A nanobody against Bacteroidota dihydrofolate reductase

The target is dihydrofolate reductase from Bacteroidota: MKNLSIIVAFANDQAIGFKGTMPWHLSEDLKHFKEVTFGQPVIMGRRTWESLPRRPLPGRLNIVVSATMHDVKGCVVVASPAEAVSLCPEESQPFVIGGGALYRHFLPLVNNLYITRIYEDVEADTWFPEVDFAQWNLTSHRKFLNPEGLDYAFQIFERKINEL

The starting nanobody, numbered sequentially rather than by an antibody scheme, is: QVQLQESGGGLVQPGGSLRLSCAASGSTFSLNSMGWYRQAPGKQRELVAAINTDGGSDYADSVKGRFTISRDNAKNTVYLQMNSLKPEDTAVYYCTAIDNREAAQYWGQGTQVTVSS

Predicted structure:
Amino acid sequence: MKNLSIIVAFANDQAIGFKGTMPWHLSEDLKHFKEVTFGQPVIMGRRTWESLPRRPLPGRLNIVVSATMHDVKGCVVVASPAEAVSLCPEESQPFVIGGGALYRHFLPLVNNLYITRIYEDVEADTWFPEVDFAQWNLTSHRKFLNPEGLDYAFQIFERKINEL
Amino acid sequence: QVQLQESGGGLVQPGGSLRLSCAASGSTFSLNSMGWYRQAPGKQRELVAAINTDGGSDYADSVKGRFTISRDNAKNTVYLQMNSLKPEDTAVYYCTAIDNREAAQYWGQGTQVTVSS
């Protein structure tokens, strides 16, 4: 899948979660997430599905990778990451939206990273996998300061093409 | 096995209003999300608004505050109220529905909306 992408928000040290929740609040990221994923398939694990503020995310094919979920209203449940990708239309830009296990599986497979950097130290028990950024081109970087004084940035990375 | 029938398109002056309707028929039991895409001449098709069975909705930023999506679950019909129309809203508007159980997305034939300056 050429357009397969990850979207993630993480704090300092690439922290993405603590006890099943996000350890920050950034309403600007919620708007950005909606804008980026609007109309595209979204791929997630069970905990991420259960954490969504609205299930399903409207106007998007919601795909949950789980071996144990059955007949859940609002999403398509598949047993494997490969099955999740096979359901996505060829012309779409599917987004892996979490959690940590799916990020680890998909990171070697995706060609685009949509990263929200939240410049804050937080307590965490879940982290985004280590990224060798030497393999990625930063194609967009927009820095902001919100009204509460929190520094953040929206970044897009594209995987480098290794030609022989 | 899902058919979508749009109505309500037409020609309107800038600042005017239109209301689009789309009725779903056939195997509609597992439709979870309905919505509207549009395609302007020379542009890619874009999602405009979408709504779930529980009423939860999202909008493209370009229409937020001007368009309102609503849904009558008993009739499997979705509506798009378009206010404060601009020439930039000129497009063919397509009804869409997502069946998450079948992993399928269905489309209507489209209805033309023209906002002439």

Every structure and outcome here comes from computation, so take each as a plausible prediction that no experiment has checked.

Round 1. We begin with I51M, in the binder's CDR2, and computed binding goes down. The isoleucine only grazes the target's P58, and the methionine does the same. Elsewhere, the binder's N100 picks up a contact with target V76, which hardly explains a loss. Position 51 usually points into a nanobody's core, so a longer, more flexible side chain may support the loop less well. The starting design remains the parent, the best design so far, on which the next change is made.

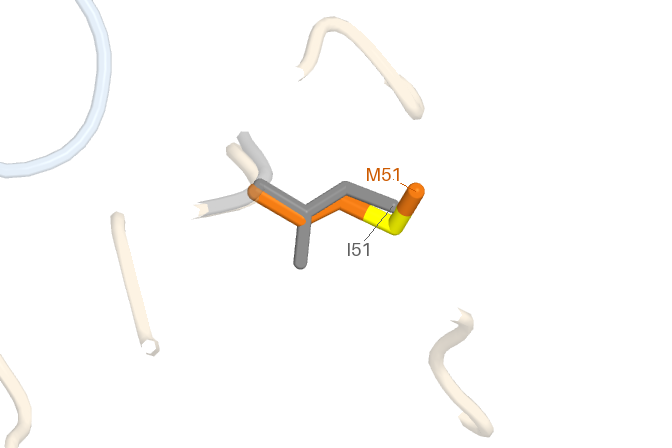
I51M in close-up, with the old side chain in gray and the new one in orange; target residues, blue in these views, are too distant to be drawn here. These views use one predicted model apiece and draw its polar contacts as dashes; only those that persist from model to model count as bonds in the text.

Round 2. Next comes Q105Y, in CDR3, which leaves computed binding about where it is. The glutamine has no lasting contact with the target, whereas the tyrosine lies against target L61 and P89. Meanwhile, the binder's N100 loses its hydrogen bond to the backbone of target N62. Gain and loss could be cancelling, or the new contact may simply be worth little. We keep the parent.

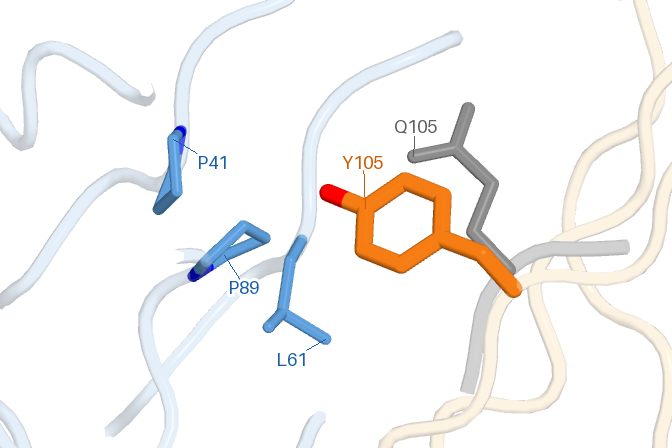
Q105Y, shown with target residues P41, L61 and P89.

Round 3. With R101K, also in CDR3, computed binding holds roughly steady. The arginine brushes the target's V76, and the lysine brushes C75 and V76. Both side chains are long and positively charged, and neither engages firmly, so the target probably has little to tell them apart by. The arginine stays.

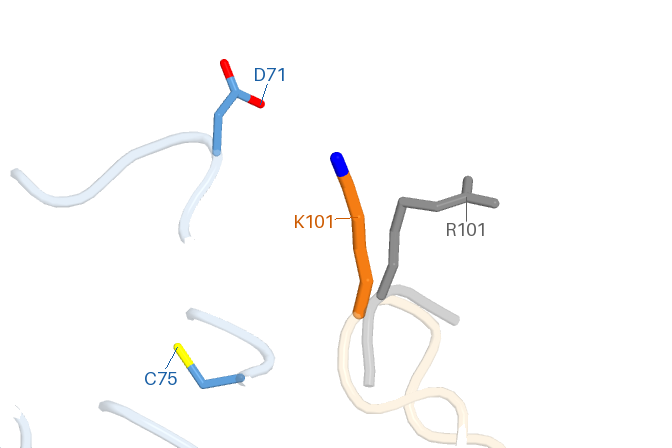
R101K beside the target's D71 and C75.

Round 4. Back in CDR2, the change is N52S, and computed binding drops sharply. In the parent, the asparagine hydrogen-bonds to the backbone of target P56 and rests against both P56 and P58. With serine, the model cannot place the nanobody reliably, so we have no new contacts to inspect. Serine can form hydrogen bonds too, but it is shorter, and it likely cannot reach that backbone while also covering the prolines. N52 is retained.

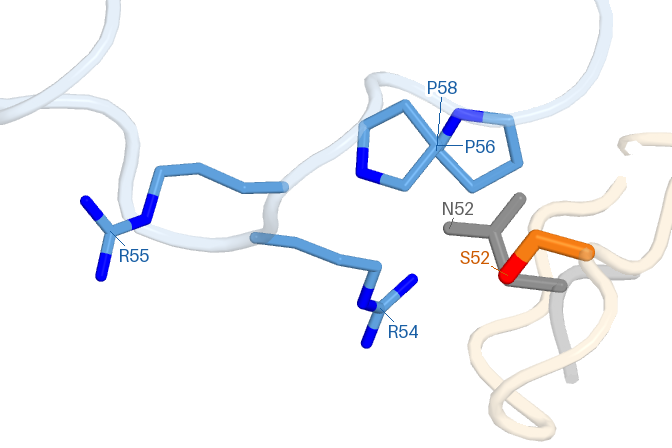
N52S, with the target's R54, R55, P56 and P58.

Round 5. Now take N100Q, in CDR3: computed binding goes up. The asparagine hydrogen-bonds to the backbone of target N62 and G74, and sits against G74 and C75. Glutamine keeps the bond to N62, exchanges the one to G74 for one to the backbone of target R60, and adds target L61 to its packing. The amide group is the same, carried one carbon further out. That extra reach seems to suit a site where the target offers backbone groups as partners. This variant becomes the parent.

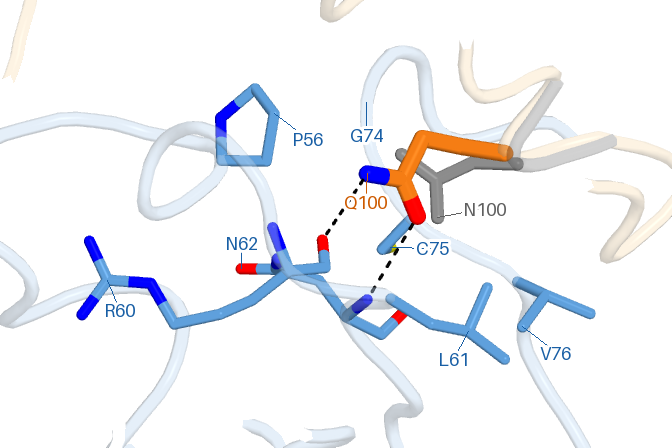
N100Q among target residues P56, R60, L61, N62, G74, C75 and V76.

Round 6. A50I, at the start of CDR2, sends computed binding far down. The alanine's methyl group sits against target P58, and the isoleucine variant has no dependable pose. A larger hydrophobic group can help when there is a cavity to fill. Here the likelier reading is that the surfaces already meet closely, and a branched side chain holds them apart. The parent is unchanged.

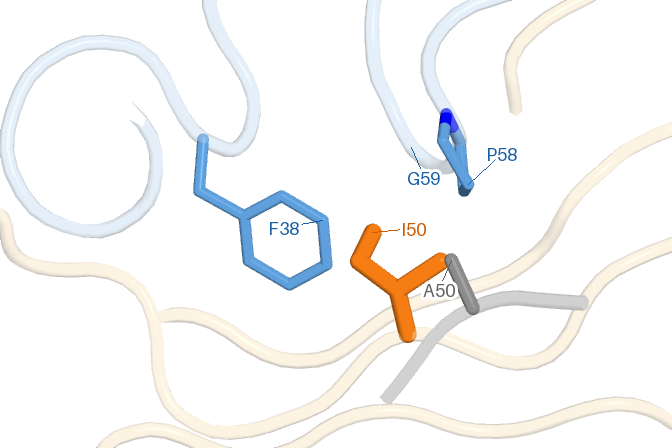
A50I, shown with the target's F38, P58 and G59.

Round 7. We try Q105Y again, now alongside Q100, and computed binding is essentially unmoved. As before, the tyrosine reaches target L61 and P89, where the glutamine makes no steady contact. This time no hydrogen bond is lost elsewhere, which weakens the idea of a trade-off in round 2. More probably, this patch adds little, even for an aromatic ring. Q105 stays.

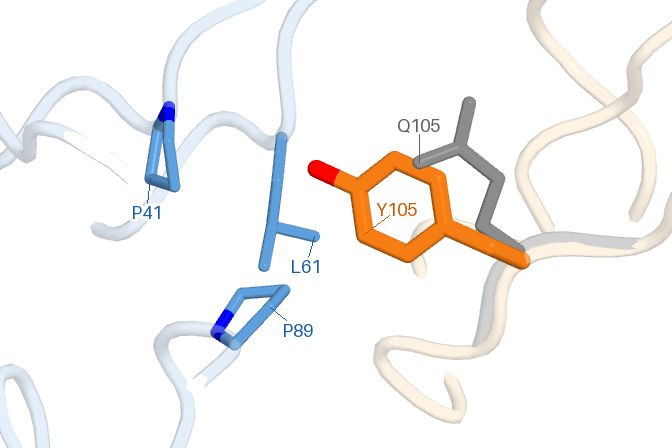
Q105Y in the design carrying Q100, with target residues P41, L61 and P89.

Round 8. Here A50Q in CDR2 and A103Y in CDR3 go in together, and computed binding falls a long way. In the parent, A50 touches target P58, while A103 nestles against target L61, V76 and L87. The variant cannot be positioned with any certainty. Each change puts a much larger side chain where a methyl group meets the target, so crowding is plausible at either site. We cannot divide the blame, and neither change is kept.

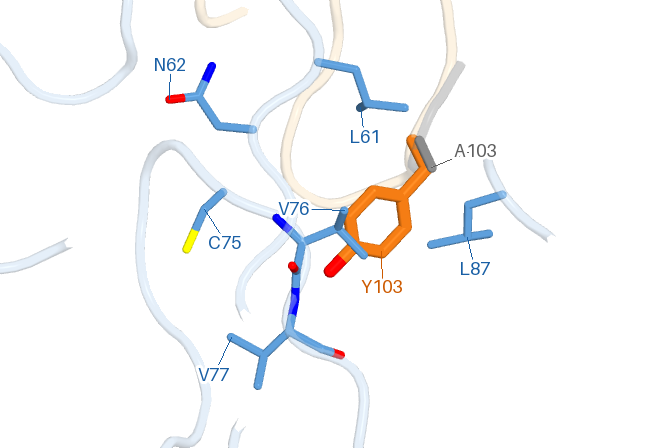
A103Y, with the variant laid onto the earlier design's pose, near target L61, N62, C75, V76, V77 and L87.

Round 9. The change is A50L, and the result is a steep fall in computed binding. Once again, replacing the alanine that touches target P58 leaves no trustworthy pose. Leucine branches further from the backbone than isoleucine does, yet fares just as poorly. Add the glutamine of round 8, with the caution that it came in a pair, and size looks like the common problem. We stay with alanine.

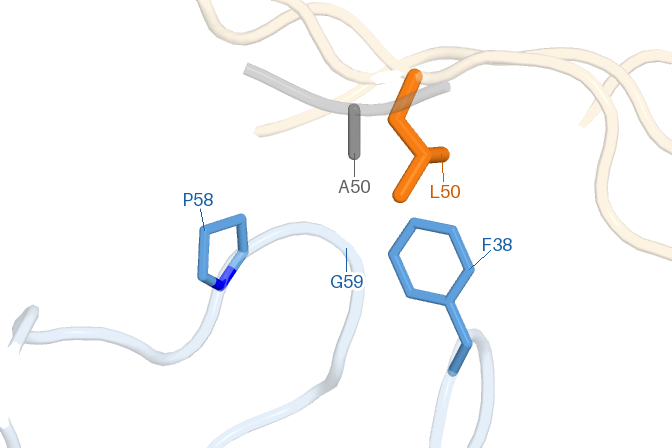
A50L next to target F38, P58 and G59.

Round 10. With S57T, in CDR2, computed binding goes down. The serine only skims target R54 and P58, while the threonine variant forms a hydrogen bond from its own backbone to R54. The contacts therefore do not explain the result. The added methyl group might strain the loop, but that is a guess. Notice that a new hydrogen bond need not mean a better design. S57 is kept.

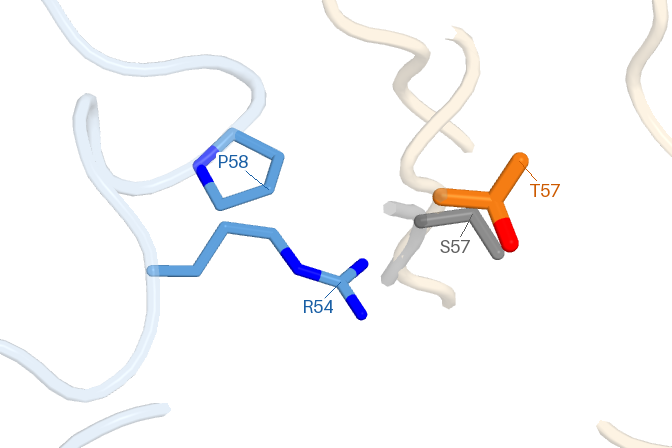
S57T with the target's R54 and P58.

Round 11. We return to CDR2 position 51 with I51D, and computed binding goes down heavily. Neither the isoleucine in this parent nor the aspartate has steady contact with the target. Nearby, the binder even gains interactions with target R54: a hydrogen bond from the backbone of S57 and a salt bridge from D58. The cost probably lies within the nanobody, since a charge is hard to accommodate in a normally buried position. Together with round 1, this suggests that the isoleucine's shape and hydrophobicity help hold CDR2 in place. It stays.

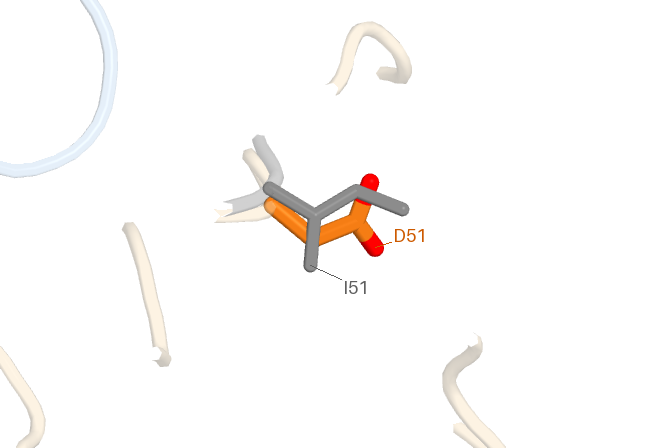
I51D in close-up, with no target residue near enough to be drawn.

Round 12. G56Y, also in CDR2, raises computed binding. Glycine has no side chain and scarcely meets target R54 and P58; tyrosine packs against both. A flat aromatic ring is a good partner for a proline ring and for the long side chain of an arginine. The binder's D58 loses its salt bridge to target R60, and its Q100 loses contact with target L61, but the new packing apparently outweighs these losses. The tyrosine joins Q100 in the parent.

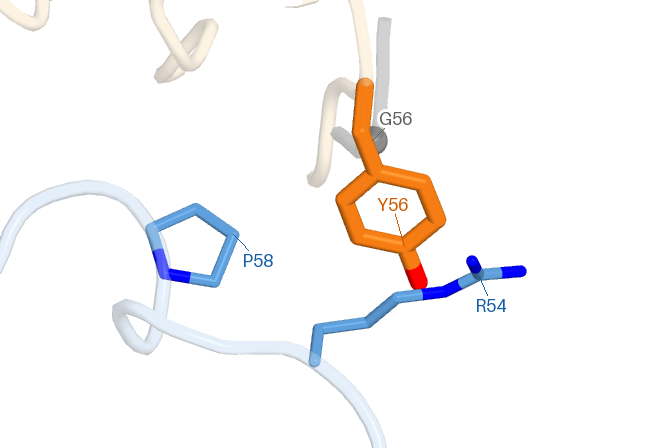
G56Y, shown with target residues R54 and P58.

Round 13. I98L and E102R are made together in CDR3, and computed binding climbs. Isoleucine at 98 lies against target G59 and R60, while leucine lies against target L61 instead, a natural hydrophobic pairing. At 102, neither glutamate nor arginine holds a contact with the target, although reversing the charge could affect the loop or act at longer range. The visible difference is at 98, but neither change is tested alone, so the credit belongs to the pair. Both are carried forward.

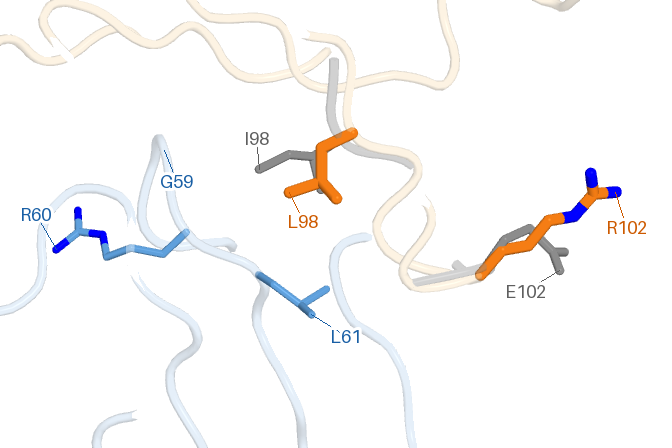
I98L and E102R, with the target's G59, R60 and L61.

Round 14. Combining Y56F in CDR2 with A103Y in CDR3 brings computed binding down by a wide margin. Phenylalanine keeps the tyrosine's packing on target R54 and P58. At 103, tyrosine still touches target V76 and L87 but loses the alanine's contact with L61. The binder's Q100 also shifts, giving up target P56 and its hydrogen bond to the R60 backbone, and bonding to the G74 backbone instead. Binder A50 loses touch with target F38. This looks like a bulky residue at 103 displacing CDR3, though the missing hydroxyl at 56 may matter too. We keep neither change.

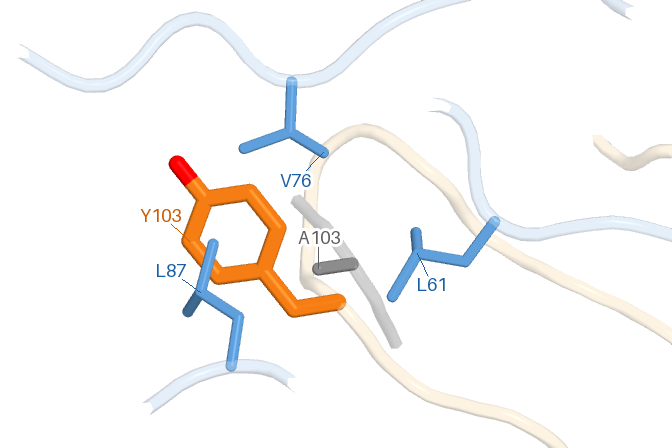
A103Y beside target L61, V76 and L87.

Round 15. For D58F, in CDR2, computed binding is much lower. In this parent, the aspartate packs against target K34, F38 and P58 and forms a salt bridge with K34. With phenylalanine, the model settles on no convincing arrangement. A ring might seem a good match for F38 and P58, but it removes the charge that pairs with the lysine and needs more room. Either could account for the loss. D58 remains.

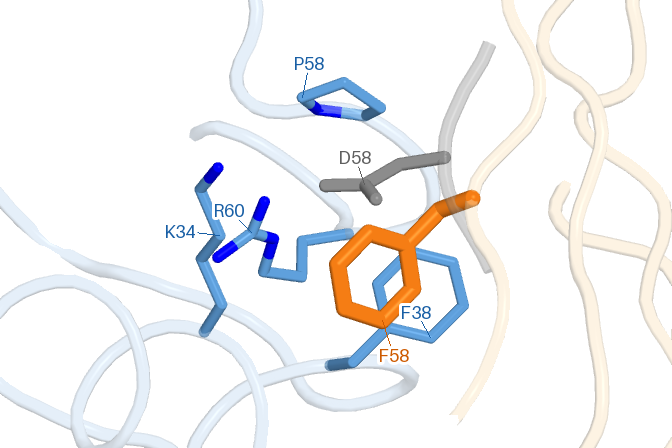
D58F among the target's K34, F38, P58 and R60.

Round 16. L98V, in CDR3, takes computed binding down. Leucine rests on target L61, and valine touches G59 and R60 as well. The binder's S33 gains a hydrogen bond to the target's G59 backbone, and its Q100 regains target L61. However, binder L47, A50 and D58 lose their packing on target G59, F38 and P58, respectively. The shorter side chain, branched near the backbone like the original isoleucine, may tilt the nanobody at the expense of that neighbouring patch. Leucine stays.

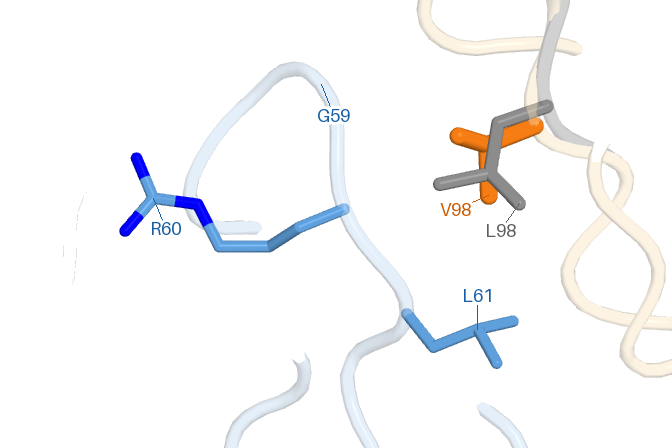
L98V with target residues G59, R60 and L61.

The best design overall is the one from round 13, carrying G56Y, I98L, N100Q and E102R. Its computed binding is far above that of the starting design, and its interface is modelled with confidence.

Its sequence is: QVQLQESGGGLVQPGGSLRLSCAASGSTFSLNSMGWYRQAPGKQRELVAAINTDGYSDYADSVKGRFTISRDNAKNTVYLQMNSLKPEDTAVYYCTALDQRRAAQYWGQGTQVTVSS

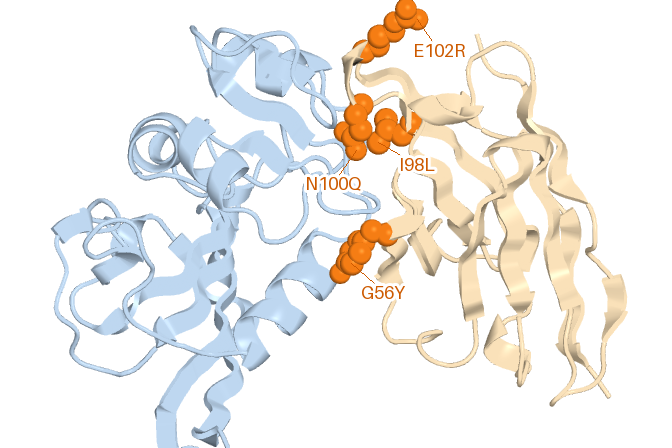
The whole final complex, with the target in pale blue, the binder in pale orange and the side chains that differ from the start as orange spheres.

So what does this target want from a binder? The predictions favor a close fit around its F38 and its loop from R54 to L61. On the binder, that means a small alanine at 50, an asparagine at 52 to reach the target's P56 backbone, and a tyrosine at 56 against target R54 and P58. They also favor aspartate at 58, paired with target K34. Binder Y37 and L47 add framework contacts around target F38 and G39, though neither is varied here.

In CDR3, the predictions favor glutamine at 100, long enough to hydrogen-bond to the backbone of target R60 and N62. Leucine does better than valine at 98, against target L61, while R102 is supported only in combination with that leucine. Alanine at 103 fits against target L61, V76 and L87. Lysine at 101 and tyrosine at 105 make little difference.

On these predictions, avoid enlarging binder position 50, shortening 52, or trading the charge at 58 for a ring. Keep I51 and S57, despite their scant contact with the target, and be wary of bulk at 103, although it is only tested alongside other changes. Above all, judge a new contact by what happens to the rest of the design, since several variants gain one while computed binding stays level or goes down.